# Fitting a nanobody to a helical site on a Daejeonella protein

A mostly helical surface that mixes leucines and isoleucines with hydroxyl groups, glutamates and lysines poses a chemical problem: a binder must cover the greasy parts without leaving polar groups buried and unpaired. Here that surface belongs to a putative zinc ribbon domain-containing protein from Daejeonella, and the binder is a nanobody. All structures and outcomes below are computed, not measured.

Target sequence, possibly one domain of the protein: MENKNLCQSCSMPIEIDHVKGSEIDGSKSSEYCMYCYENGAFKEPGMSLGQMISVVETQMEKMNLPLKLIEASINKIPKLSRWKI

Starting nanobody: EVQLVESGGGLVQAGGSLRLSCAASGFTIGSYDTYWYRQAPGKEREWVAAILRRGIILYADSVKGRFTISRDNSKNTVYLQMNSLKPEDTAVYYCNVYDISLSGREVDYWGQGTQVTVSS

Computed backbone of the complex, before any changes:
Amino acid sequence: MENKNLCQSCSMPIEIDHVKGSEIDGSKSSEYCMYCYENGAFKEPGMSLGQMISVVETQMEKMNLPLKLIEASINKIPKLSRWKI
Amino acid sequence: EVQLVESGGGLVQAGGSLRLSCAASGFTIGSYDTYWYRQAPGKEREWVAAILRRGIILYADSVKGRFTISRDNSKNTVYLQMNSLKPEDTAVYYCNVYDISLSGREVDYWGQGTQVTVSS
């Protein structure tokens, strides 16, 4: 299985610092991207799993990515730590 | 007017099967992502399955292999076939249509739910 440093909310790669979210002390998050997480909290804390799936689907369609890649990314989302309860 | 109506719930013995329907009116269900959720008494609402507008299908681990989601566009209806039912599947099942289109239009419709009770 391929190991990647992925946002645990939306599955976006967060290998470079400027796409990482921020903690309340200003340090970079090791778990979440800047689009999901800021100042130590989720930007959309009430977002459901279905809402996140739809957002990621729409963003990848905007990027003209093939359906197979979209499916692969979306299949990861329910397994990310934000959504596992 | 936009409406989602769930049906097909009821009382069933463990190991049994039920087929839930989510019938849409006022919009074309196949143009949107459709989700099934469930909520047992005293518990938080839990995602169960999804069928996306482009045909991608997803299941929660707790139901994978037992439940099958499908869509019939000619009847404007999404189905959840539930096999090998267990007492822990007891819940109110909700149909949800959620989507944010490329134009930024947000859609978030819910049905009123259908009760599923699985006795041991």

Numbering is sequential along each chain and follows no antibody scheme. Each variant changes the binder and is compared with its parent, the best design so far.

## 1. Leucine 58 to phenylalanine

In CDR2, Leu58 rests against target Ile74 and Asn75. With phenylalanine, the modelled complex appears far less stable than the starting one. No reliable pose emerges, perhaps because the ring needs more room than the site offers. Leucine stays.

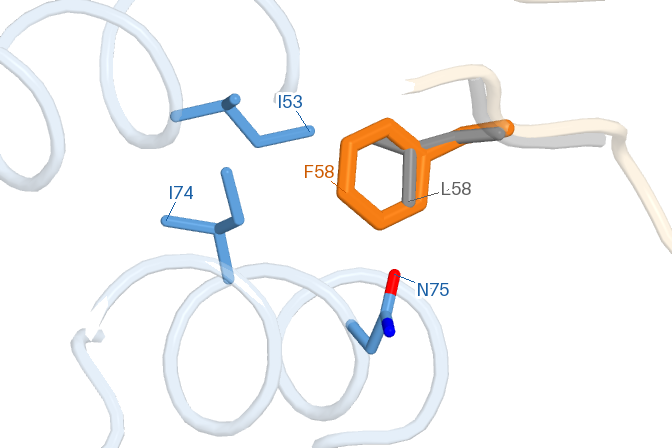
Leucine 58 (gray, old) to phenylalanine (orange, new), with target Ile53, Ile74 and Asn75 in blue. Dashes in these pictures mark polar contacts in a single prediction; the text counts only contacts that most of the models share.

## 2. Aspartate 33 to serine, isoleucine 100 to valine

Asp33 in CDR1 lies near the similarly charged target Glu57. Ile100 in CDR3 touches target Val55, while its backbone hydrogen-bonds to Ser54 and Thr58. Predicted binding after these changes is reduced, so neither is kept.

Ser33 only grazes Glu57, Val100 retains the old contacts, and binder Leu102 loses Thr58. Looser packing may outweigh any relief of repulsion, though neither change is isolated.

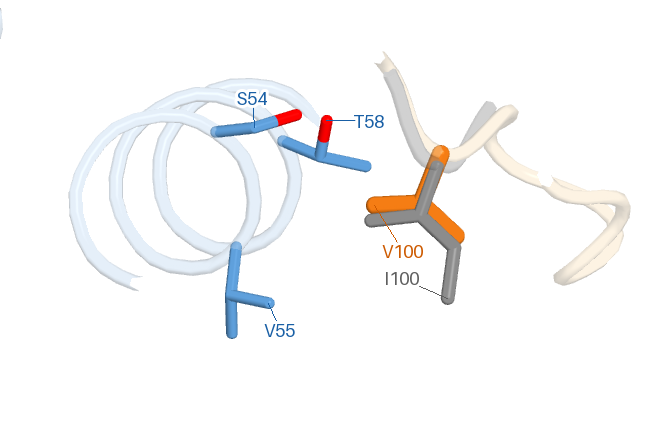
Isoleucine 100 to valine, with target Ser54, Val55 and Thr58.

## 3. Aspartate 33 to leucine, aspartate 99 to tyrosine, leucine 102 to tryptophan

Asp33 faces target Glu57; in CDR3, Asp99 hydrogen-bonds to target Ser54 and Leu102 meets target Thr58 and Lys62. These changes are predicted to render the binder far less potent and are dropped. Its placement becomes uncertain, possibly from the combined bulk.

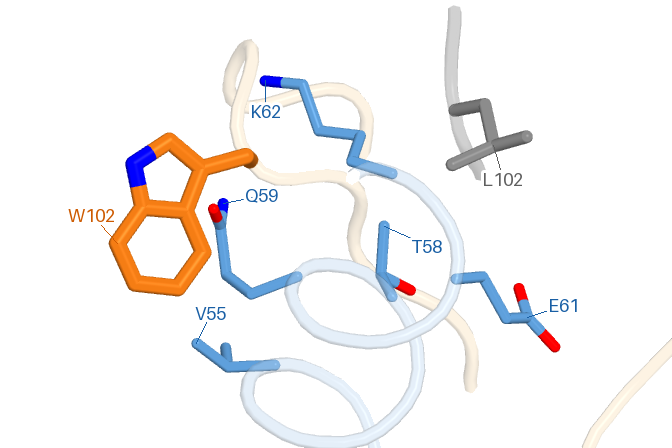
Leucine 102 to tryptophan, overlaid on the earlier pose near target Thr58, Glu61 and Lys62.

## 4. Leucine 58 to valine

This change shortens the side chain touching target Ile74 and Asn75. The computed verdict is improved binding, and Val58 is carried forward.

Valine keeps those neighbors and adds target Pro78. Binder Ile56 gains target Ile70 and Ile74, and binder Asp61 forms a salt bridge with target Lys79, although binder Arg53 loses some contacts. The smaller residue probably lets this flank settle closer.

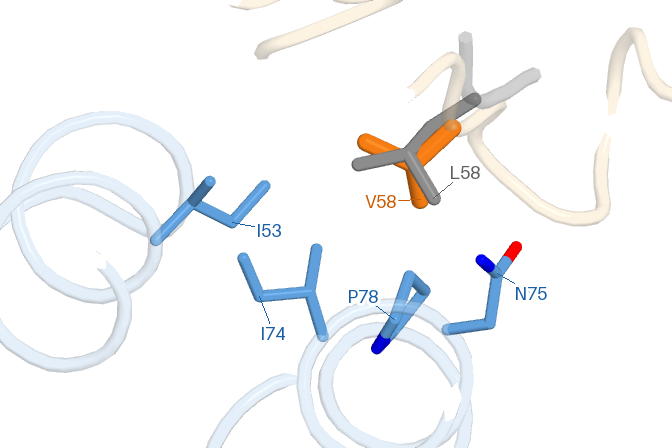
Leucine 58 to valine, with target Ile74, Asn75 and Pro78.

## 5. Arginine 53 to asparagine, tyrosine 98 to histidine

Arg53 in CDR2 forms salt bridges with target Glu57 and Glu61, and Tyr98 in CDR3 covers target Gln51 and Ser54. In this variant, predicted binding is far weaker, and both changes are discarded. No dependable pose remains; losing a positive charge beside the glutamates is one plausible cause.

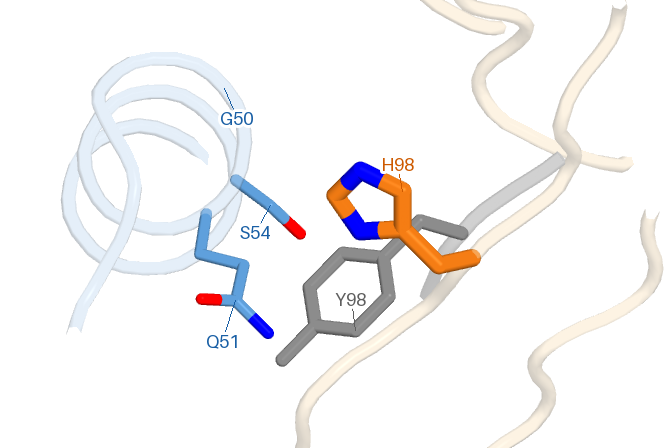
Tyrosine 98 to histidine, with target Gly50, Gln51 and Ser54.

## 6. Tyrosine 98 to arginine, isoleucine 100 to arginine

Tyr98 lies on target Gln51 and Ser54, and Ile100 on target Val55. Swapping in the arginines is expected to leave a weaker binder, so neither stays.

Arg98 holds only Gln51, while Arg100 leaves Val55 and skims target Thr58. Long, charged side chains seem poorly matched to this uncharged patch.

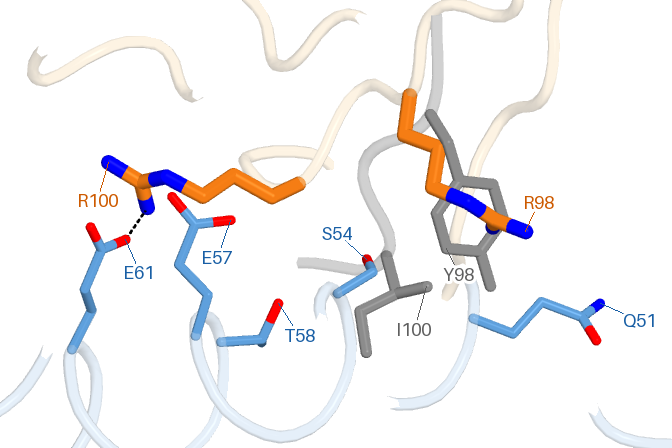
Tyrosine 98 and isoleucine 100 to arginine near target Gln51, Ser54 and Thr58, with the old binder overlaid on the new pose.

## 7. Aspartate 33 to histidine

This change removes the negative charge beside target Glu57. Carrying histidine, the modelled complex appears less stable, and Asp33 remains.

His33 contacts target Ser54 and hydrogen-bonds to Glu57, but binder Arg54 loses its salt bridge to target Glu61. Accommodating the ring may cost more elsewhere than it gains locally.

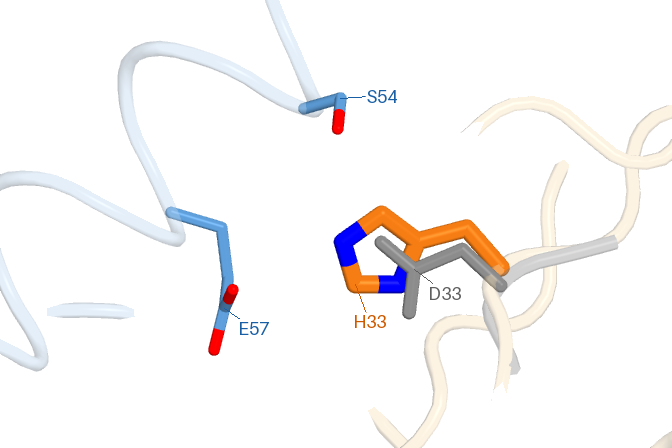
Aspartate 33 to histidine, with target Ser54 and Glu57.

## 8. Valine 58 to isoleucine

Val58 nestles against target Ile74, Asn75 and Pro78. Binding after the change is predicted to fall, so valine stays.

Ile58 touches target Ile53 and Ile74, but the binder's Ile56 loses Ile74 and its Asp61 loses target Lys79. As with leucine, an extra carbon may hold this flank away.

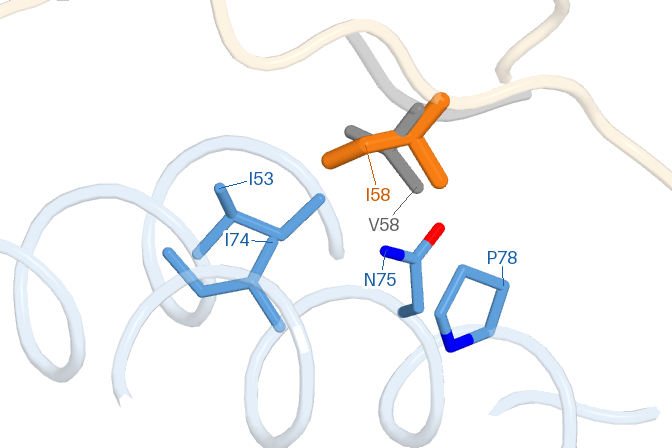
Valine 58 to isoleucine, with target Ile53, Ile74, Asn75 and Pro78.

## 9. Tyrosine 35 to lysine, leucine 52 to histidine

Tyr35 in CDR1 lies against target Gly50 and Ile53, hydrogen-bonding to the glycine backbone. Leu52 in CDR2 meets target Ile53 and Glu57. The pair renders the binder far less potent in the prediction and is dropped. The pose is unresolved; polar replacements may cover hydrophobic Ile53 poorly.

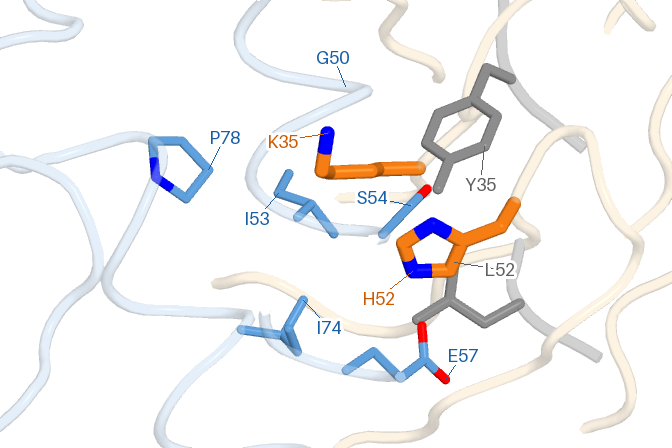
Tyrosine 35 to lysine and leucine 52 to histidine, with target Gly50, Ile53 and Glu57.

## 10. Tyrosine 98 to leucine

The Tyr98 ring contacts target Gln51 and Ser54. The computed binding verdict is roughly steady, and tyrosine is retained. Leucine covers the same residues plus target Gly50, suggesting that this packing does not require an aromatic ring.

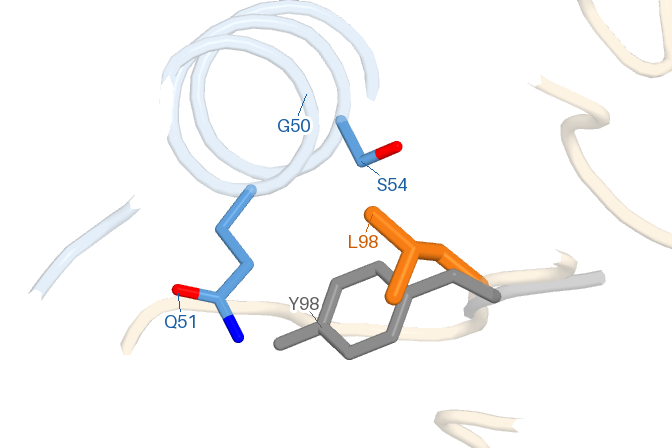
Tyrosine 98 to leucine, with target Gly50, Gln51 and Ser54.

## 11. Aspartate 33 to asparagine, arginine 53 to lysine

Asp33 sits near target Glu57, while Arg53 pairs with both Glu57 and Glu61. In this variant, predicted binding is stronger than in the best design so far, and both changes are carried forward.

Asn33 hydrogen-bonds to target Ser54 and Glu57, and Lys53 keeps the Glu57 bridge. Binder Tyr35 and Tyr37 gain hydrogen bonds to target Ser54 and Gly50, respectively. A neutral amide plausibly replaces repulsion with attraction without adding bulk, though lysine's share cannot be separated.

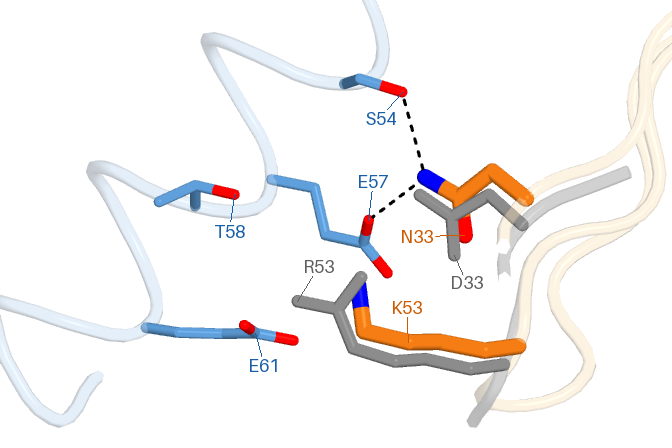
Aspartate 33 to asparagine and arginine 53 to lysine, with target Ser54, Glu57 and Glu61.

## 12. Leucine 102 to isoleucine

Leu102 leans on target Thr58 and Lys62. Swapping in isoleucine is expected to leave about as good a binder, and leucine stays. Ile102 keeps only Lys62, which suggests that the Thr58 contact contributes little here.

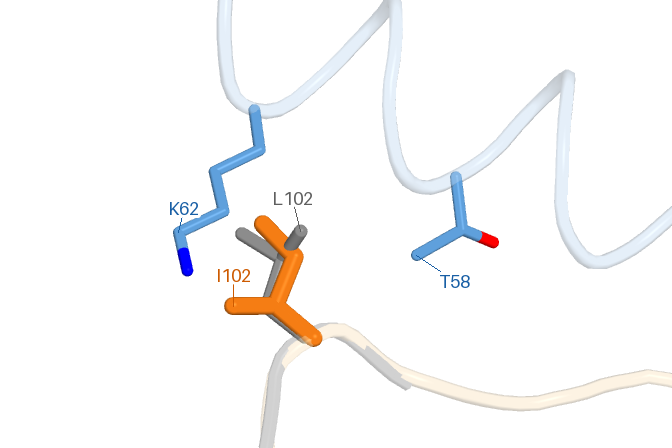
Leucine 102 to isoleucine, with target Thr58 and Lys62.

## 13. Aspartate 99 to tyrosine, isoleucine 100 to phenylalanine

Asp99 now lies near target Glu57. Ile100 touches target Ser54 and Val55, with a backbone hydrogen bond to Thr58. Carrying both rings, the modelled complex appears less stable, so neither is kept.

Tyr99 hardly reaches Ser54, Phe100 retains only the backbone bond, and binder Asn33 and Tyr35 lose their hydrogen bonds to Ser54. The rings probably fit this helix poorly.

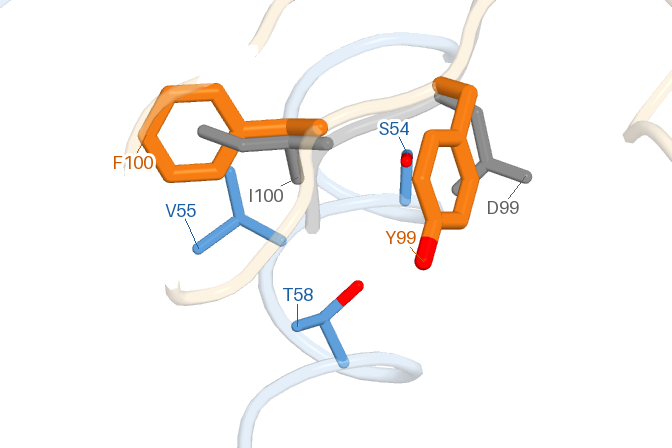
Aspartate 99 to tyrosine and isoleucine 100 to phenylalanine, with target Ser54, Val55 and Thr58.

## 14. Serine 101 to aspartate, leucine 102 to phenylalanine, glutamate 106 to threonine

Within CDR3, Ser101 brushes target Thr58, Leu102 contacts target Thr58 and Lys62, and Glu106 has no lasting partner on the target. Predicted binding after these changes is improved, and all three are carried forward.

Phe102 spans target Thr58, Glu61 and Lys62 and hydrogen-bonds through its backbone to Lys62, while binder Ile100 gains packing against Thr58. Asp101 and Thr106 make little or no contact. The ring may cover those side chains' carbon portions better, but its contribution is not isolated.

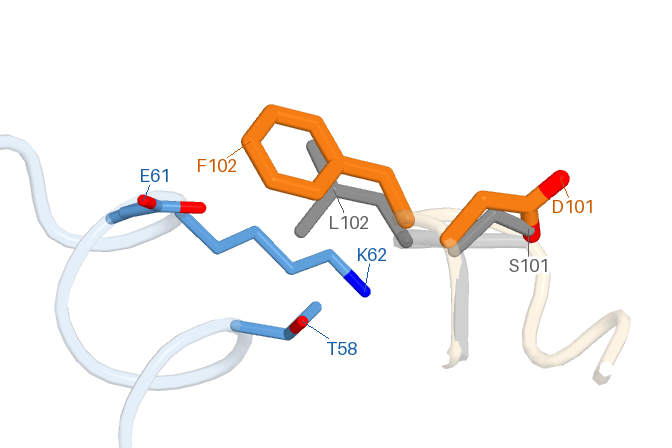
Serine 101 to aspartate and leucine 102 to phenylalanine, with target Thr58, Glu61 and Lys62.

## 15. Isoleucine 100 to threonine

Ile100 sits against target Val55 and Thr58, its backbone bonded to the latter. Threonine is predicted to render the binder far less potent, so isoleucine stays.

Thr100 only skims target Ser54 and Thr58, and binder Asn33 and Tyr35 lose their bonds to Ser54. Isoleucine's hydrophobic packing probably helps position the neighboring polar groups.

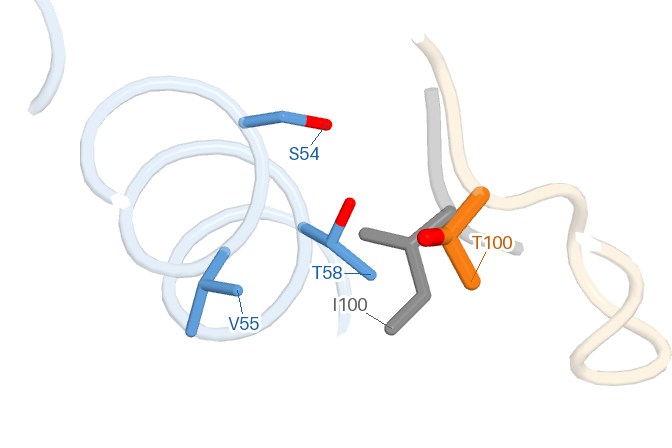
Isoleucine 100 to threonine, with target Ser54, Val55 and Thr58.

## 16. Aspartate 99 to histidine, aspartate 101 to asparagine

Asp99 is close to target Glu57, and Asp101 grazes target Thr58. The computed verdict is essentially steady binding, and both aspartates remain.

His99 finds no stable contact and Asn101 stays peripheral. Binder Lys53 gains a salt bridge to target Glu61; the contacts do not explain why this brings no net benefit.

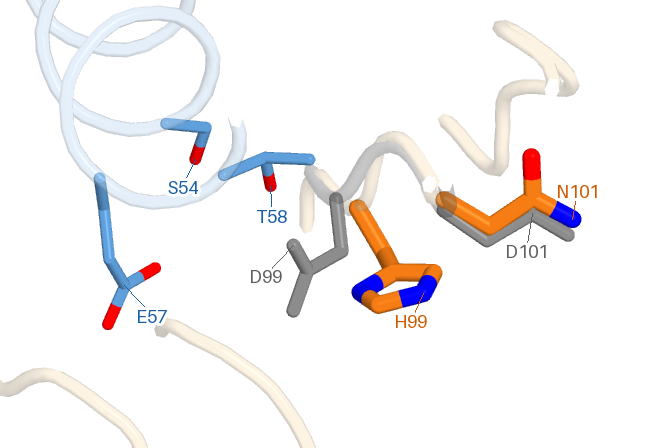
Aspartate 99 to histidine and aspartate 101 to asparagine, with target Ser54, Glu57 and Thr58.

## 17. Asparagine 33 to tyrosine

Asn33 hydrogen-bonds to target Ser54 and Glu57. In the tyrosine variant, predicted binding is far weaker, and asparagine stays. The binder cannot be placed reliably, and together with the histidine result this suggests little room for a ring.

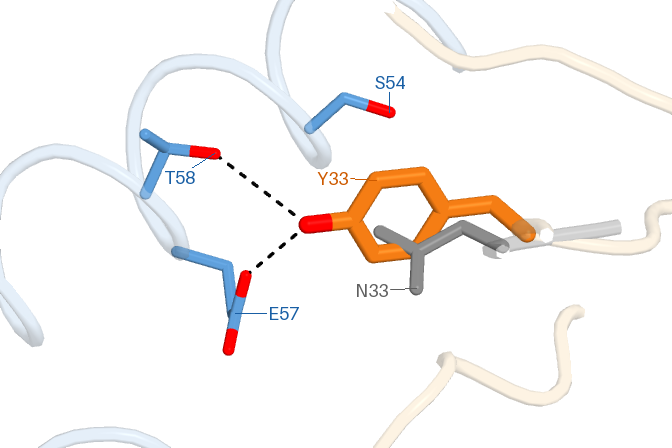
Asparagine 33 to tyrosine, with target Ser54, Glu57 and Thr58.

## 18. Tyrosine 35 to phenylalanine, tyrosine 98 to tryptophan, aspartate 101 to tryptophan

Tyr35 hydrogen-bonds to target Gly50 and Ser54, Tyr98 covers target Gln51 and Ser54, and Asp101 brushes target Thr58. Swapping in these residues is expected to leave a far weaker binder, and none is kept.

Phe35 retains its packing without the hydrogen bonds, Trp98 adds target Val55, and Trp101 remains marginal. Binder Ile100 loses its Thr58 packing, and Phe102 its backbone bond to target Lys62. Bulk may displace CDR3, or Phe35 may bury unpaired polar groups.

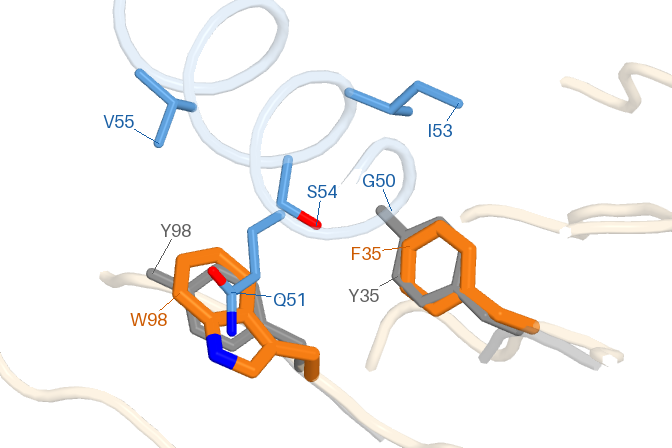
Tyrosine 35 to phenylalanine and tyrosine 98 to tryptophan, with target Gly50, Gln51, Ser54 and Val55.

## 19. Tyrosine 35 to asparagine

Besides hydrogen-bonding, Tyr35 presses against target Gly50 and Ile53. With asparagine, the modelled complex appears about as stable as the best design so far, and tyrosine is retained.

Asn35 scarcely reaches Gly50, while binder Val58 regains target Ile74. The contacts do not fully explain this tolerance, but the tyrosine's hydrogen bonds seem dispensable.

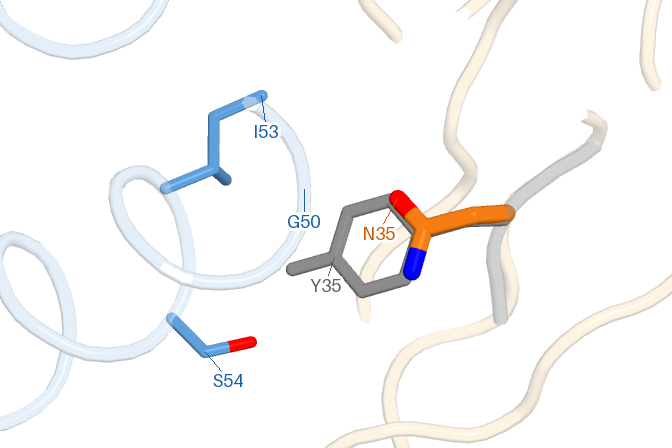
Tyrosine 35 to asparagine, with target Gly50, Ile53 and Ser54.

## The resulting design

Variant 14 is the best overall, with predicted binding far better than the starting nanobody's and a confidently modelled interface. It carries Asn33, Lys53, Val58, Asp101, Phe102 and Thr106.

Final sequence: EVQLVESGGGLVQAGGSLRLSCAASGFTIGSYNTYWYRQAPGKEREWVAAILKRGIIVYADSVKGRFTISRDNSKNTVYLQMNSLKPEDTAVYYCNVYDIDFSGRTVDYWGQGTQVTVSS

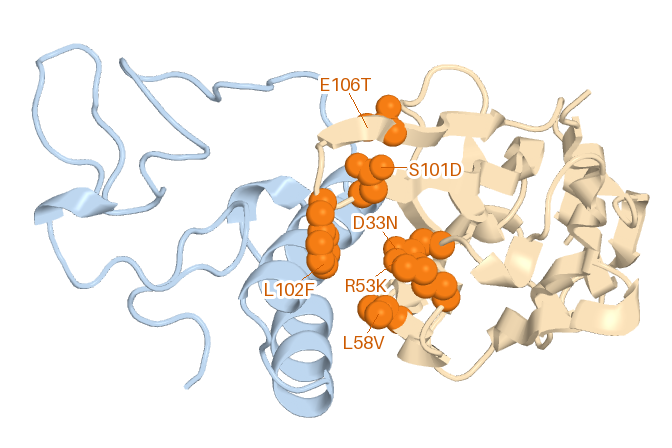
The final complex, with the target pale blue, the binder pale orange and side chains that differ from the start as orange spheres.

## What this target wants from a binder

The predictions favor hydrophobic side chains of closely matched size. At binder position 58, valine near target Pro78 outperforms leucine, isoleucine and phenylalanine. Nearby, binder Trp47, Leu52 and Ile56 cover the target's leucines and isoleucines. At position 100, isoleucine against target Val55 and Thr58 is favored, and every variant replacing it fares worse. Phenylalanine at 102, reaching target Glu61 and Lys62, is favored as part of a combined change.

Around target Glu57 and Glu61, the predictions favor a compact, neutral hydrogen-bonding residue at binder position 33 together with positive charges at 53 and 54. They tolerate leucine at 98, asparagine at 35, and the pair of histidine at 99 with asparagine at 101.

They disfavor rings at 33, extra bulk at 58, polar residues at 100, and several large aromatics added to CDR3 at once. A new local contact can come with losses elsewhere, so the whole interface needs checking after each change.